Target, the CutA1 divalent ion tolerance protein from Desulfovibrionales: MGQILVYMTFPDQKTATRIGRALLEKRLVACVNILPQVQSMYWWEDEIQHETEVIVLAKTAQTLFEPLKTCVLGLHPYEVPCIVALALGHGHEPFLQWVDKQTRDRLEKCPQNELTGLKKRS

Starting minibinder, 82 residues: NLKEIMAIFKAARKFYKFVQFALAAGDLTNDELSELIKESRKLIREVRRIKRKNKGDPKIVAEAESILAILYDVKVLLAEAQ

Predicted structure:
């Protein structure tokens, strides 16, 4: 099981912070970075638009992408928000393990540690 | 036109005040919350369209941005209440 970097955009800082906090509180992400005041340029009705937006970068377990997406879709002011993920191929291993640890309550614990250890000692 | 734009801005501000009052009263059903969420998204779409179509008018852009900040807050509050 790997980790992902989730790239999301929001219309303003207040929205990004509120939704980022909700994701942390639900253990859907280990951490977020909030990058304010980025310029977004995109096509709309055959014209290039310019807006100031906020980027949120989140680190989490790959298996949590779908529940993360569902949570963001419920909260996000846009009907079709930008939510995309990139696999983290290489990383500092203790940090990657920390990401897994912070999101572990969304993953089933391995029951074999309880079975083998407890039964032998009793 | 400008009359229609200002009517939409007024409607959005009235919607915001209504939602604040209704949330404070605490008696909204899940069906009512769903309908208010749909309305907030519709208003966001309409005000964003006004902003995009009127990029050359700084007064319209500034008012649209003020209203959008209010609508973003209301949408998140409604979703959190559900």
């Amino acid at each position: 099981m790997g980790q992902i970097l989730v790239y999301m955009t929001f219309p303003d800082q207040k929205t990004a912070t509120r939704i980022g906090r909700a994701l942390l509180e639900k253990r859907l992400v280990a951490c977020v970075n909030i990058l304010p005041q980025v310029q977004s340029m995109y096509w709309w009705e055959d014209e290039i638009q310019h807006e100031t937006e906020v980027i949120v970068l989140a680190k989490t377990a790959q298996t949590l992408f779908e529940p993360l997406k569902t949570c963001v879709l419920g909260l996000h002011p846009y009907e079709v928000p930008c939510i995309v993920a990139l696999a983290l191929g290489h990383g500092h291993e203790p940090f990657l393990q920390w990401v897994d640890k912070q999101t572990r309550d969304r993953l089933e614990k391995c029951p074999q540690n309880e079975l083998t250890g407890l039964k032998k000692r009793s | 036109n400008l009359k229609e734009i200002m009517a939409i801005f007024k409607a959005a501000r009235k919607f915001y005040k209504f939602v604040q009052f209704a949330l404070a009263a605490g008696d909204l059903t899940n069906d009512e919350l769903s309908e208010l969420i749909k309305e907030s998204r519709k208003l966001i779409r309409e005000v964003r369209r006004i902003k995009r179509k009127n990029k050359g008018d700084p007064k319209i852009v500034a008012e649209a941005e003020s209203i959008l900040a209010i609508l973003y807050d209301v949408k998140v509050l409604l979703a959190e209440a559900q």

The site on CutA1 centred on a helix end (Leu73 to Leu75) and the following loop (His76 to Glu79). It also took in a helix carrying Lys14 and Arg18, and a strand and loop region spanning Tyr42 to Glu51. The binder faced this surface with helices 2 and 3.

All structures and binding changes were computed rather than measured in the laboratory. Mutations were made in the binder, and each design was built on and compared with the reference, meaning the best design up to that point.

## Design 1: Ile44Thr

Applied to the starting binder, Ile44Thr was predicted to be strongly detrimental to binding. Ile44, in helix 2, had packed against target Pro77. The variant could not be placed reliably on the target, so the contacts of Thr44 were unknown. A smaller, more polar side chain probably covered the nonpolar proline ring less well. Ile44 was retained.

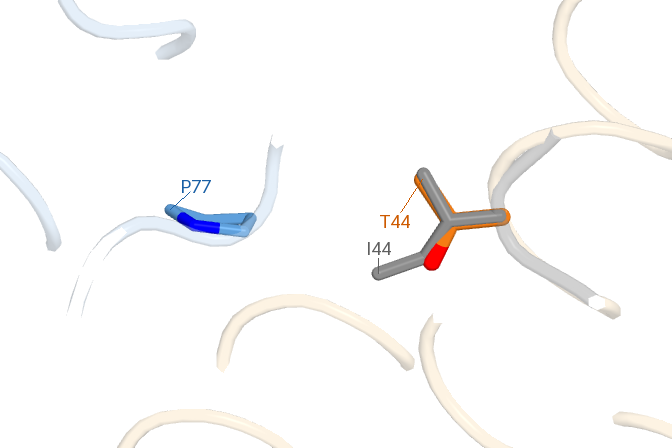
Ile44Thr near target Pro77, with the variant overlaid on the reference pose, the old side chain in gray, the new one in orange and the target in blue. Dashes in these pictures mark polar contacts in a single prediction; the description keeps to bonds found in a majority of the models.

## Design 2: Arg45Lys

Arg45Lys appeared inconsequential for predicted binding. Arg45, in helix 2, had formed a salt bridge with target Glu79, whereas lysine kept the charge but made no lasting contact. The bridge therefore seemed to contribute little, and the reference was unchanged.

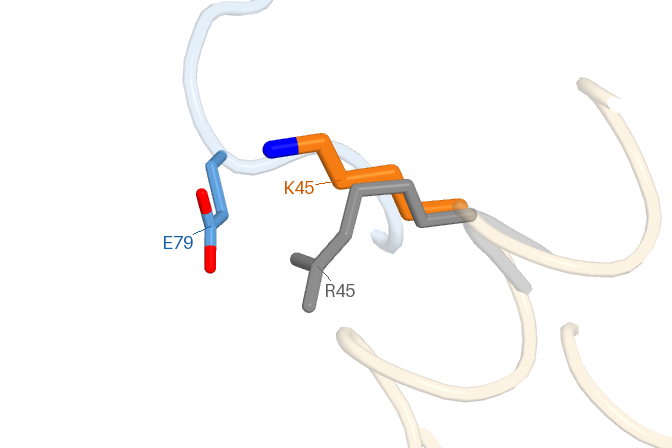
Arg45Lys beside target Glu79.

## Design 3: Ala7Arg

Variant Ala7Arg, modelled against the target, showed essentially no change in affinity. Neither alanine nor the much longer arginine engaged the target consistently from this position in helix 1. The mutation was not kept.

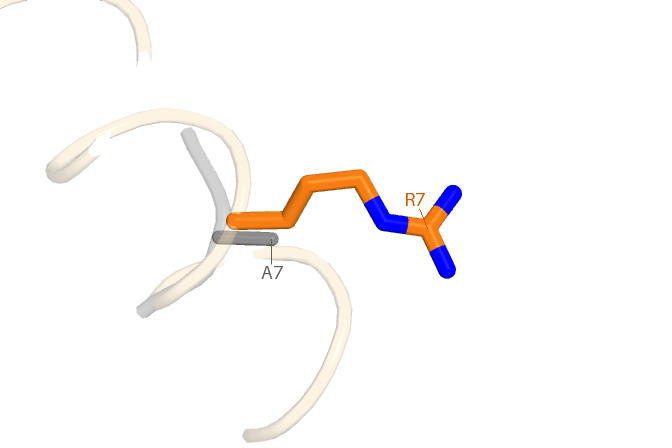
Ala7Arg, with no target residue near enough to be drawn.

## Design 4: Arg49Met/Lys53Arg

Predicted affinity for the Arg49Met/Lys53Arg variant stayed about the same. In helix 2, Arg49 had lain against target Trp44, a contact that methionine did not maintain. Arg53 preserved the salt bridge that Lys53 had made with target Glu45, as suits an exchange between positive residues. The packing at position 49 seemed dispensable in this pairing, and neither mutation was carried forward.

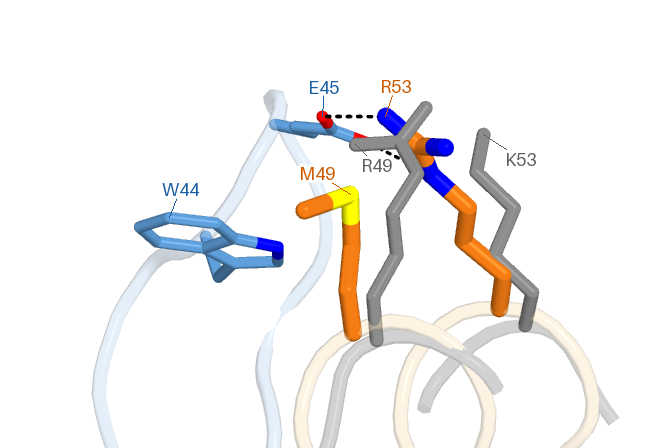
Arg49Met/Lys53Arg with target Trp44 and Glu45.

## Design 5: Leu77Met

In this binder, Leu77Met was predicted to be neutral for binding. Leu77, in helix 3, had packed against target Arg18, which methionine only grazed. Both side chains are nonpolar and cannot pair with the arginine's charge, so little may have been at stake. The starting binder remained the reference.

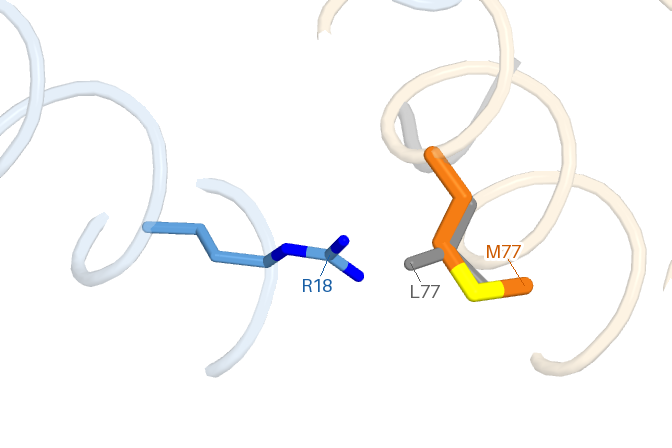
Leu77Met beside target Arg18.

## Design 6: Lys75His

Lys75His appeared highly beneficial to predicted binding. Lys75, in helix 3, had hydrogen-bonded to the backbone of target Gly74, Leu75 and His76 and packed against target Pro77. Histidine kept all of these except the Gly74 bond, and added packing against target His76. Binder Arg41 meanwhile gained a bond to the target Gly74 backbone. A compact side chain may have fitted this helix end better than a long, flexible lysine, whose charge also shared the spot with that of Arg41. This design became the reference.

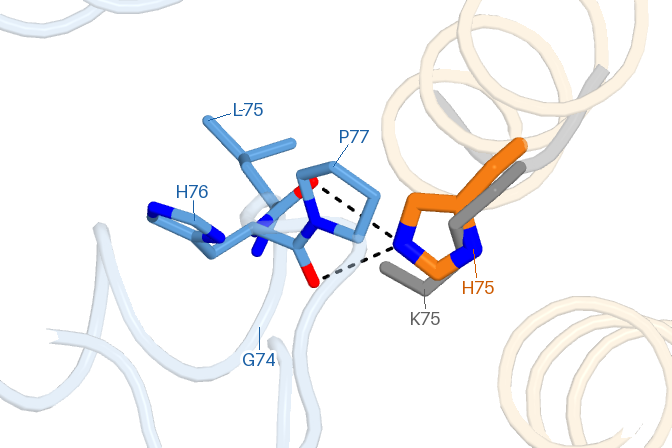
Lys75His with target Gly74, Leu75, His76 and Pro77.

## Design 7: Ala22Gly/Leu77Asp

Variant Ala22Gly/Leu77Asp showed a gain in computed affinity. Binder Leu77 no longer had a persistent target contact in the reference, whereas Asp77 formed a salt bridge with target Arg18. That arginine also gained a bridge to binder Glu80 and lost one to binder Asp73, and binder Lys55 lost a hydrogen bond to the target Ile48 backbone. Position 22, in helix 1, had no stable contact before or after. Charge pairing by Asp77 was thus the likelier cause, although this comparison did not isolate it. Both mutations were carried forward.

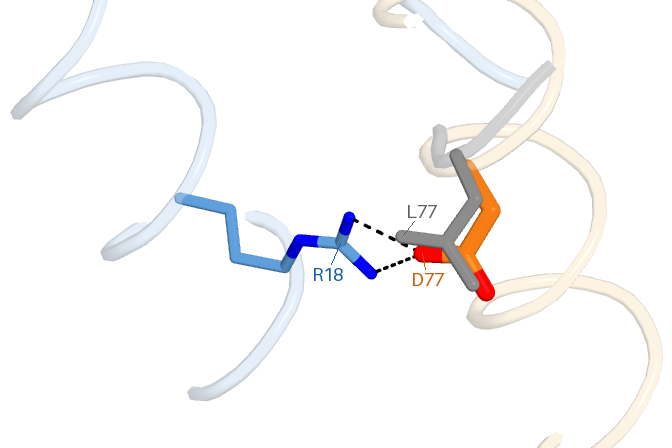
Leu77Asp beside target Arg18.

## Design 8: Tyr16Ile/Glu80Leu

Predicted affinity for the Tyr16Ile/Glu80Leu variant went up. Near the end of helix 3, Glu80 had formed a salt bridge with target Arg18, while Leu80 instead packed against target Leu75. With binder Asp77 already paired to the arginine, covering a nonpolar side chain may have been worth more than a second acidic partner. Neither residue at position 16, in helix 1, engaged the target, but an indirect contribution could not be excluded. The double mutant became the reference.

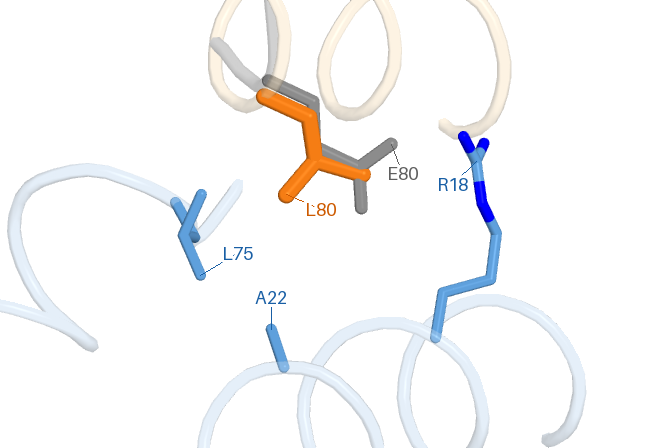
Glu80Leu with target Arg18, Ala22 and Leu75.

## Design 9: His75Tyr

Applied to the new reference, His75Tyr was predicted to be detrimental to binding. Histidine had hydrogen-bonded to the backbone of target Leu75 and His76. Tyrosine bonded to that of target Gly74 instead and packed along target Leu75 to Pro77. Binder Tyr72 gained contact with target Tyr78, but binder Arg41 lost its bond to target Gly74 and its packing against target Pro77. The larger ring may have crowded Arg41, and His75 was retained.

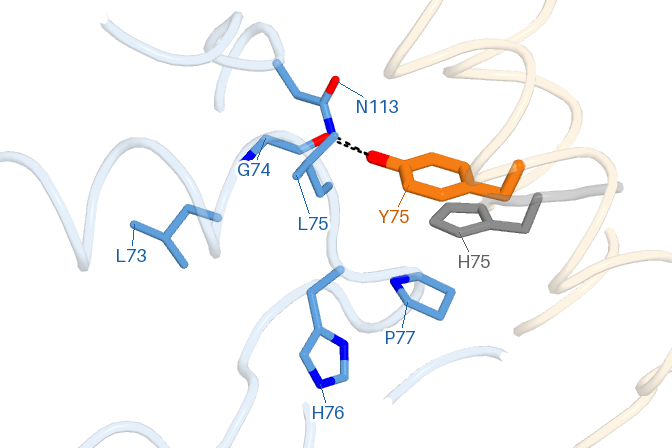
His75Tyr with target Leu73 to Pro77 and Asn113.

## Design 10: Arg45Ala/Glu46Lys

Arg45Ala/Glu46Lys appeared to make little difference to modelled binding. Alanine gave up the salt bridge from Arg45 to target Glu79, leaving only a marginal contact, and the neighbouring position 46 had no regular target partner with either charge. As with Arg45Lys, the bridge seemed expendable. Neither mutation was kept.

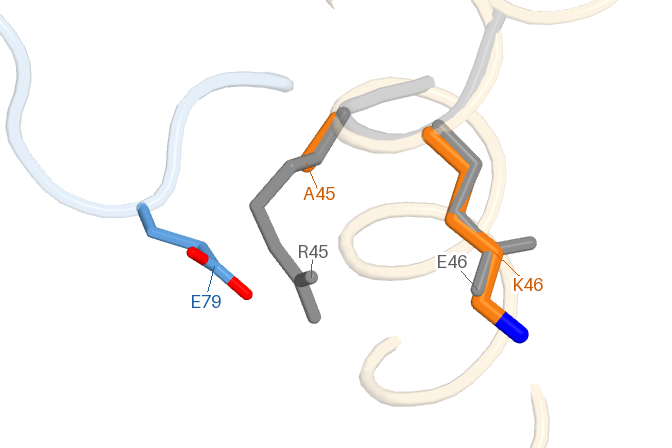
Arg45Ala/Glu46Lys near target Glu79.

## Design 11: Arg41Asn/Ala79Tyr

Variant Arg41Asn/Ala79Tyr, modelled against the target, showed a large loss in affinity. From helix 2, Arg41 had hydrogen-bonded to the backbone of target Leu73, Gly74 and His76 and packed against target Pro77 and Glu79. Asparagine scarcely reached the proline. In helix 3, Tyr79 kept alanine's contact with target Leu75 and added target Gly74. Binder His75 shifted a backbone bond from target Leu75 to Gly74 and stopped packing against target His76, while binder Lys55 gained contacts with target Glu47 and Ile48.

Arginine suits the exposed carbonyl groups at a helix end, so its removal was a plausible cause, though the bulk of Tyr79 may also have mattered. The reference was unchanged.

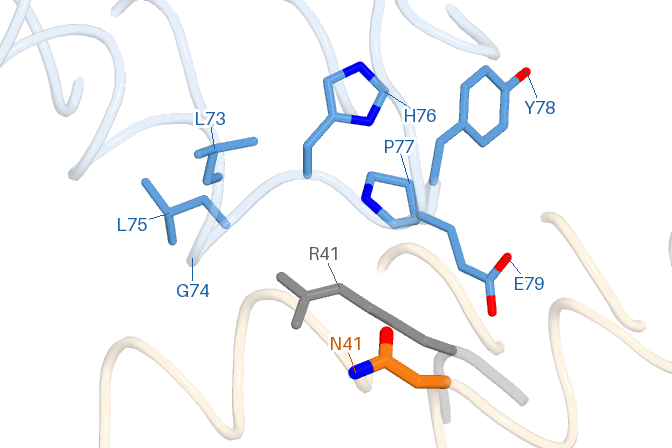
Arg41Asn with target Leu73 to Glu79.

## Design 12: Lys42Arg/His75Thr

Predicted affinity for the Lys42Arg/His75Thr variant remained about level. Position 42, in helix 2, only brushed target Glu79 with either residue. Thr75 still packed against target Pro77 but lacked histidine's backbone hydrogen bonds, and binder Lys55 gained a salt bridge with target Glu47. Modest size at position 75 may therefore have mattered more than those bonds, unless the new bridge compensated for them. The pair was not adopted.

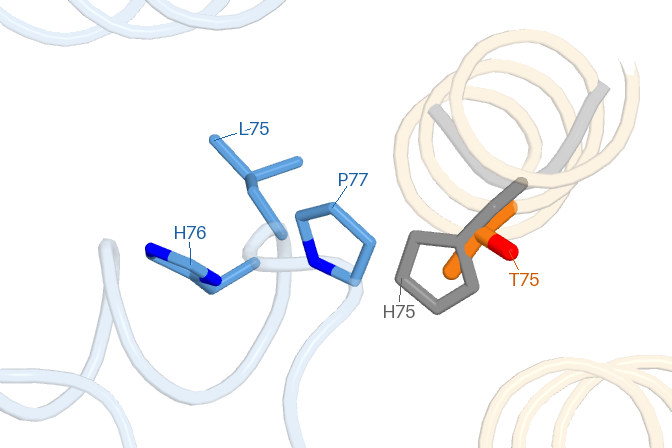
His75Thr with target Leu75, His76 and Pro77.

## Design 13: Phe18Tyr/His75Thr

Applied to the same reference, Phe18Tyr/His75Thr was predicted to be neutral for binding. Neither aromatic residue at position 18, in helix 1, held a contact with the target. Threonine again kept only the packing against target Pro77, and the bridge from binder Lys55 to target Glu47 reappeared. This repetition with a different partner mutation supported threonine being tolerated, but the reference stood.

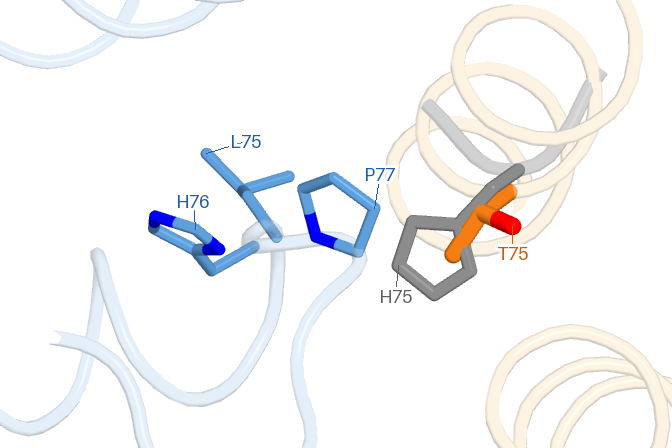
His75Thr in design 13, beside target Leu75, His76 and Pro77.

## Design 14: Asp73Tyr/Ala79Leu

Asp73Tyr/Ala79Leu appeared severely detrimental to predicted binding. Asp73, in helix 3, had formed a salt bridge with target Lys14. Tyrosine packed against target Lys14 and Arg18 and kept the hydrogen bond from its own backbone to the latter, but could not pair charges. Leu79 touched target Gly74 as well as Leu75. Binder Tyr72 gained contact with target Tyr78, yet binder Arg41 and Ile44 both lost their packing against target Pro77, and Arg41 lost its bond to target Gly74. The missing charge, crowding by Leu79, or both could have been responsible. Both mutations were discarded.

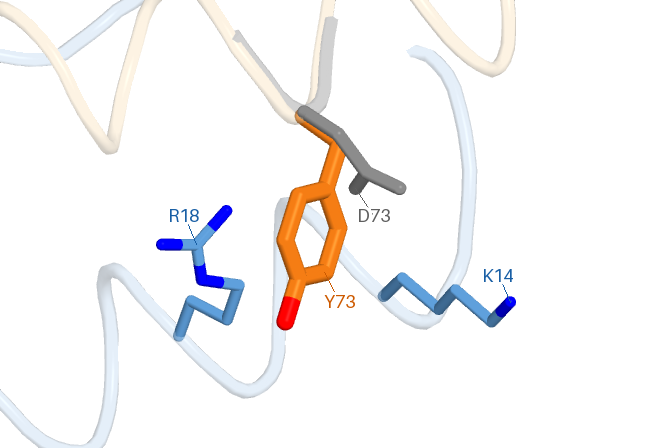
Asp73Tyr with target Lys14 and Arg18.

## Design 15: Arg41Leu/Asp73Leu

Variant Arg41Leu/Asp73Leu showed a large loss in computed affinity. Binder Leu41 still packed against target Pro77 but could not supply arginine's hydrogen bonds. Binder Leu73 lay against target Lys14 and Arg18 without aspartate's salt bridge, and binder His75 lost its packing against target His76. New contacts from binder Lys55 to target Glu47 and from binder Val76 to target Ile19 did not offset the changes. Nonpolar packing seemed a poor substitute for polar bonds at one or both mutated positions, and the reference was kept.

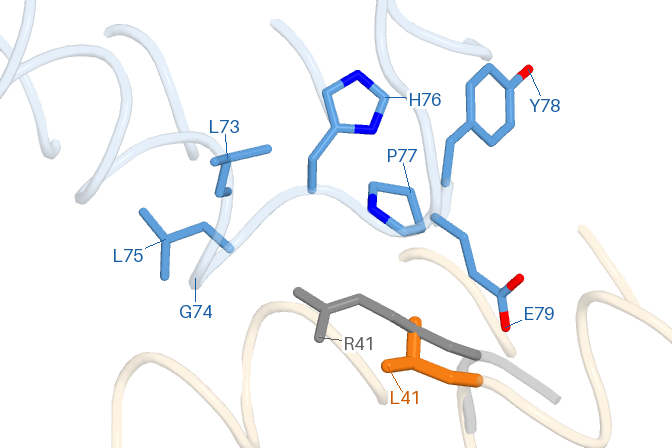
Arg41Leu with target Leu73 to Glu79.

## Design 16: Val76Trp

Predicted affinity for the Val76Trp variant stayed about the same. Val76, in helix 3, had rested against target Arg18, and tryptophan extended this packing to target Leu75. Binder Arg41 and Tyr72 gained contacts with target Tyr78 and Asp12, respectively. However, binder Asp73 lost its packing against target Lys14 and its backbone bond to target Arg18, and binder Asp77 lost its salt bridge. Gains and losses may have cancelled, and Val76 was retained.

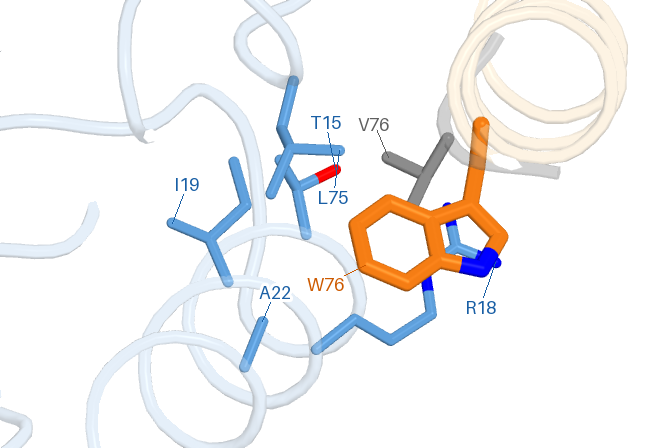
Val76Trp with target Thr15, Arg18, Ile19, Ala22 and Leu75.

## Design 17: Arg52Trp

In this binder, Arg52Trp was predicted to be neutral for binding. Arg52, in helix 2, had hydrogen-bonded to target Tyr42 and packed against target Trp44 and Gln49. Tryptophan lay against target Glu47 and Gln49, while binder Arg48 took over as the hydrogen-bond partner of target Tyr42, perhaps cushioning the change. The mutation was not kept.

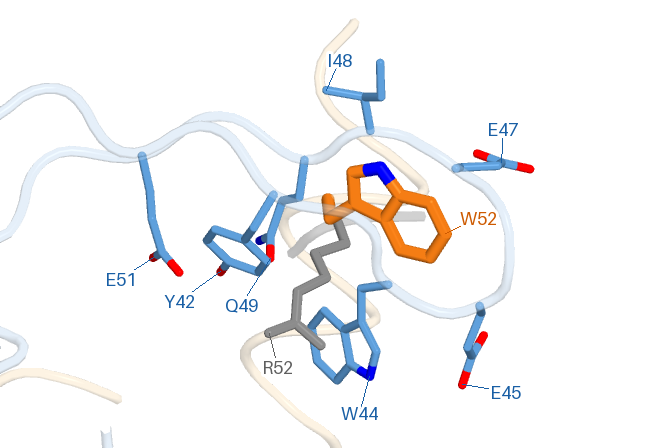
Arg52Trp among target residues including Tyr42, Trp44, Glu47 and Gln49.

## Design 18: Gly22Ala/Lys53Arg

Gly22Ala/Lys53Arg appeared inconsequential for predicted binding. Like lysine, Arg53 packed against target Trp44 and formed a salt bridge with target Glu45. Binder position 22 again had no lasting target contact. That alanine could be restored without evident cost pointed to Leu77Asp as the source of the gain in design 7. The reference was unchanged.

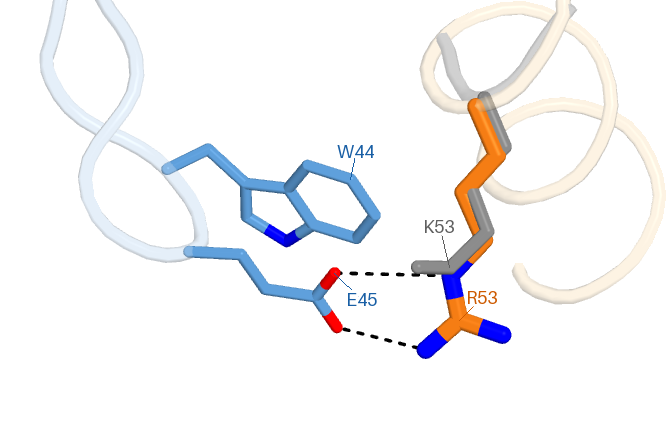
Lys53Arg with target Trp44 and Glu45.

## Final design and preferences of the site

The best binder overall was design 8, carrying Tyr16Ile/Ala22Gly/Lys75His/Leu77Asp/Glu80Leu. It was predicted to bind far better than the starting binder, and its interface was modelled with confidence.

Final sequence: NLKEIMAIFKAARKFIKFVQFGLAAGDLTNDELSELIKESRKLIREVRRIKRKNKGDPKIVAEAESILAILYDVHVDLALAQ

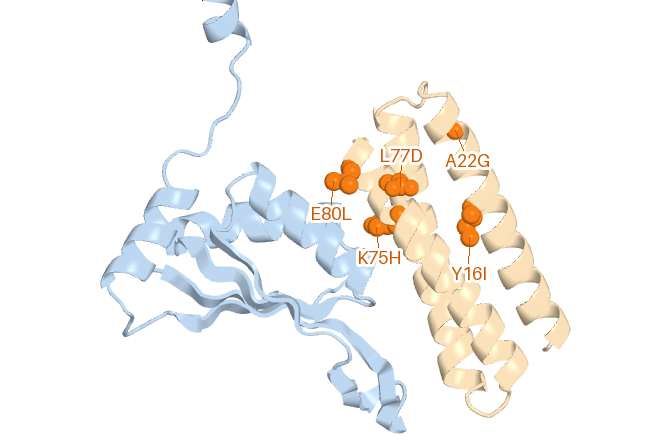
The final complex, with the target in pale blue, the binder in pale orange and side chains that differ from the start as orange spheres.

The predictions favored a close fit around target Leu73 to Pro77. The clearest evidence, from single mutations, was for a nonpolar isoleucine at binder position 44 and a compact residue at position 75. There, histidine outperformed lysine and tyrosine, and threonine was comparable in double mutants. Binder Arg41, bonded to the target backbone, also seemed important, although it was only replaced alongside other mutations.

Along helix 3, the favored binder placed acidic Asp73 and Asp77 opposite target Lys14 and Arg18, and small Ala79 and nonpolar Leu80 against target Leu75. These preferences likewise rested on paired mutations. Binder positions 45, 49, 52, 53 and 76 contacted the target but tolerated the replacements tried.

The predictions argued against a small polar residue at binder position 44, a long or bulky one at 75, and combinations that removed Arg41 or Asp73, whether together or with an enlarged residue at 79.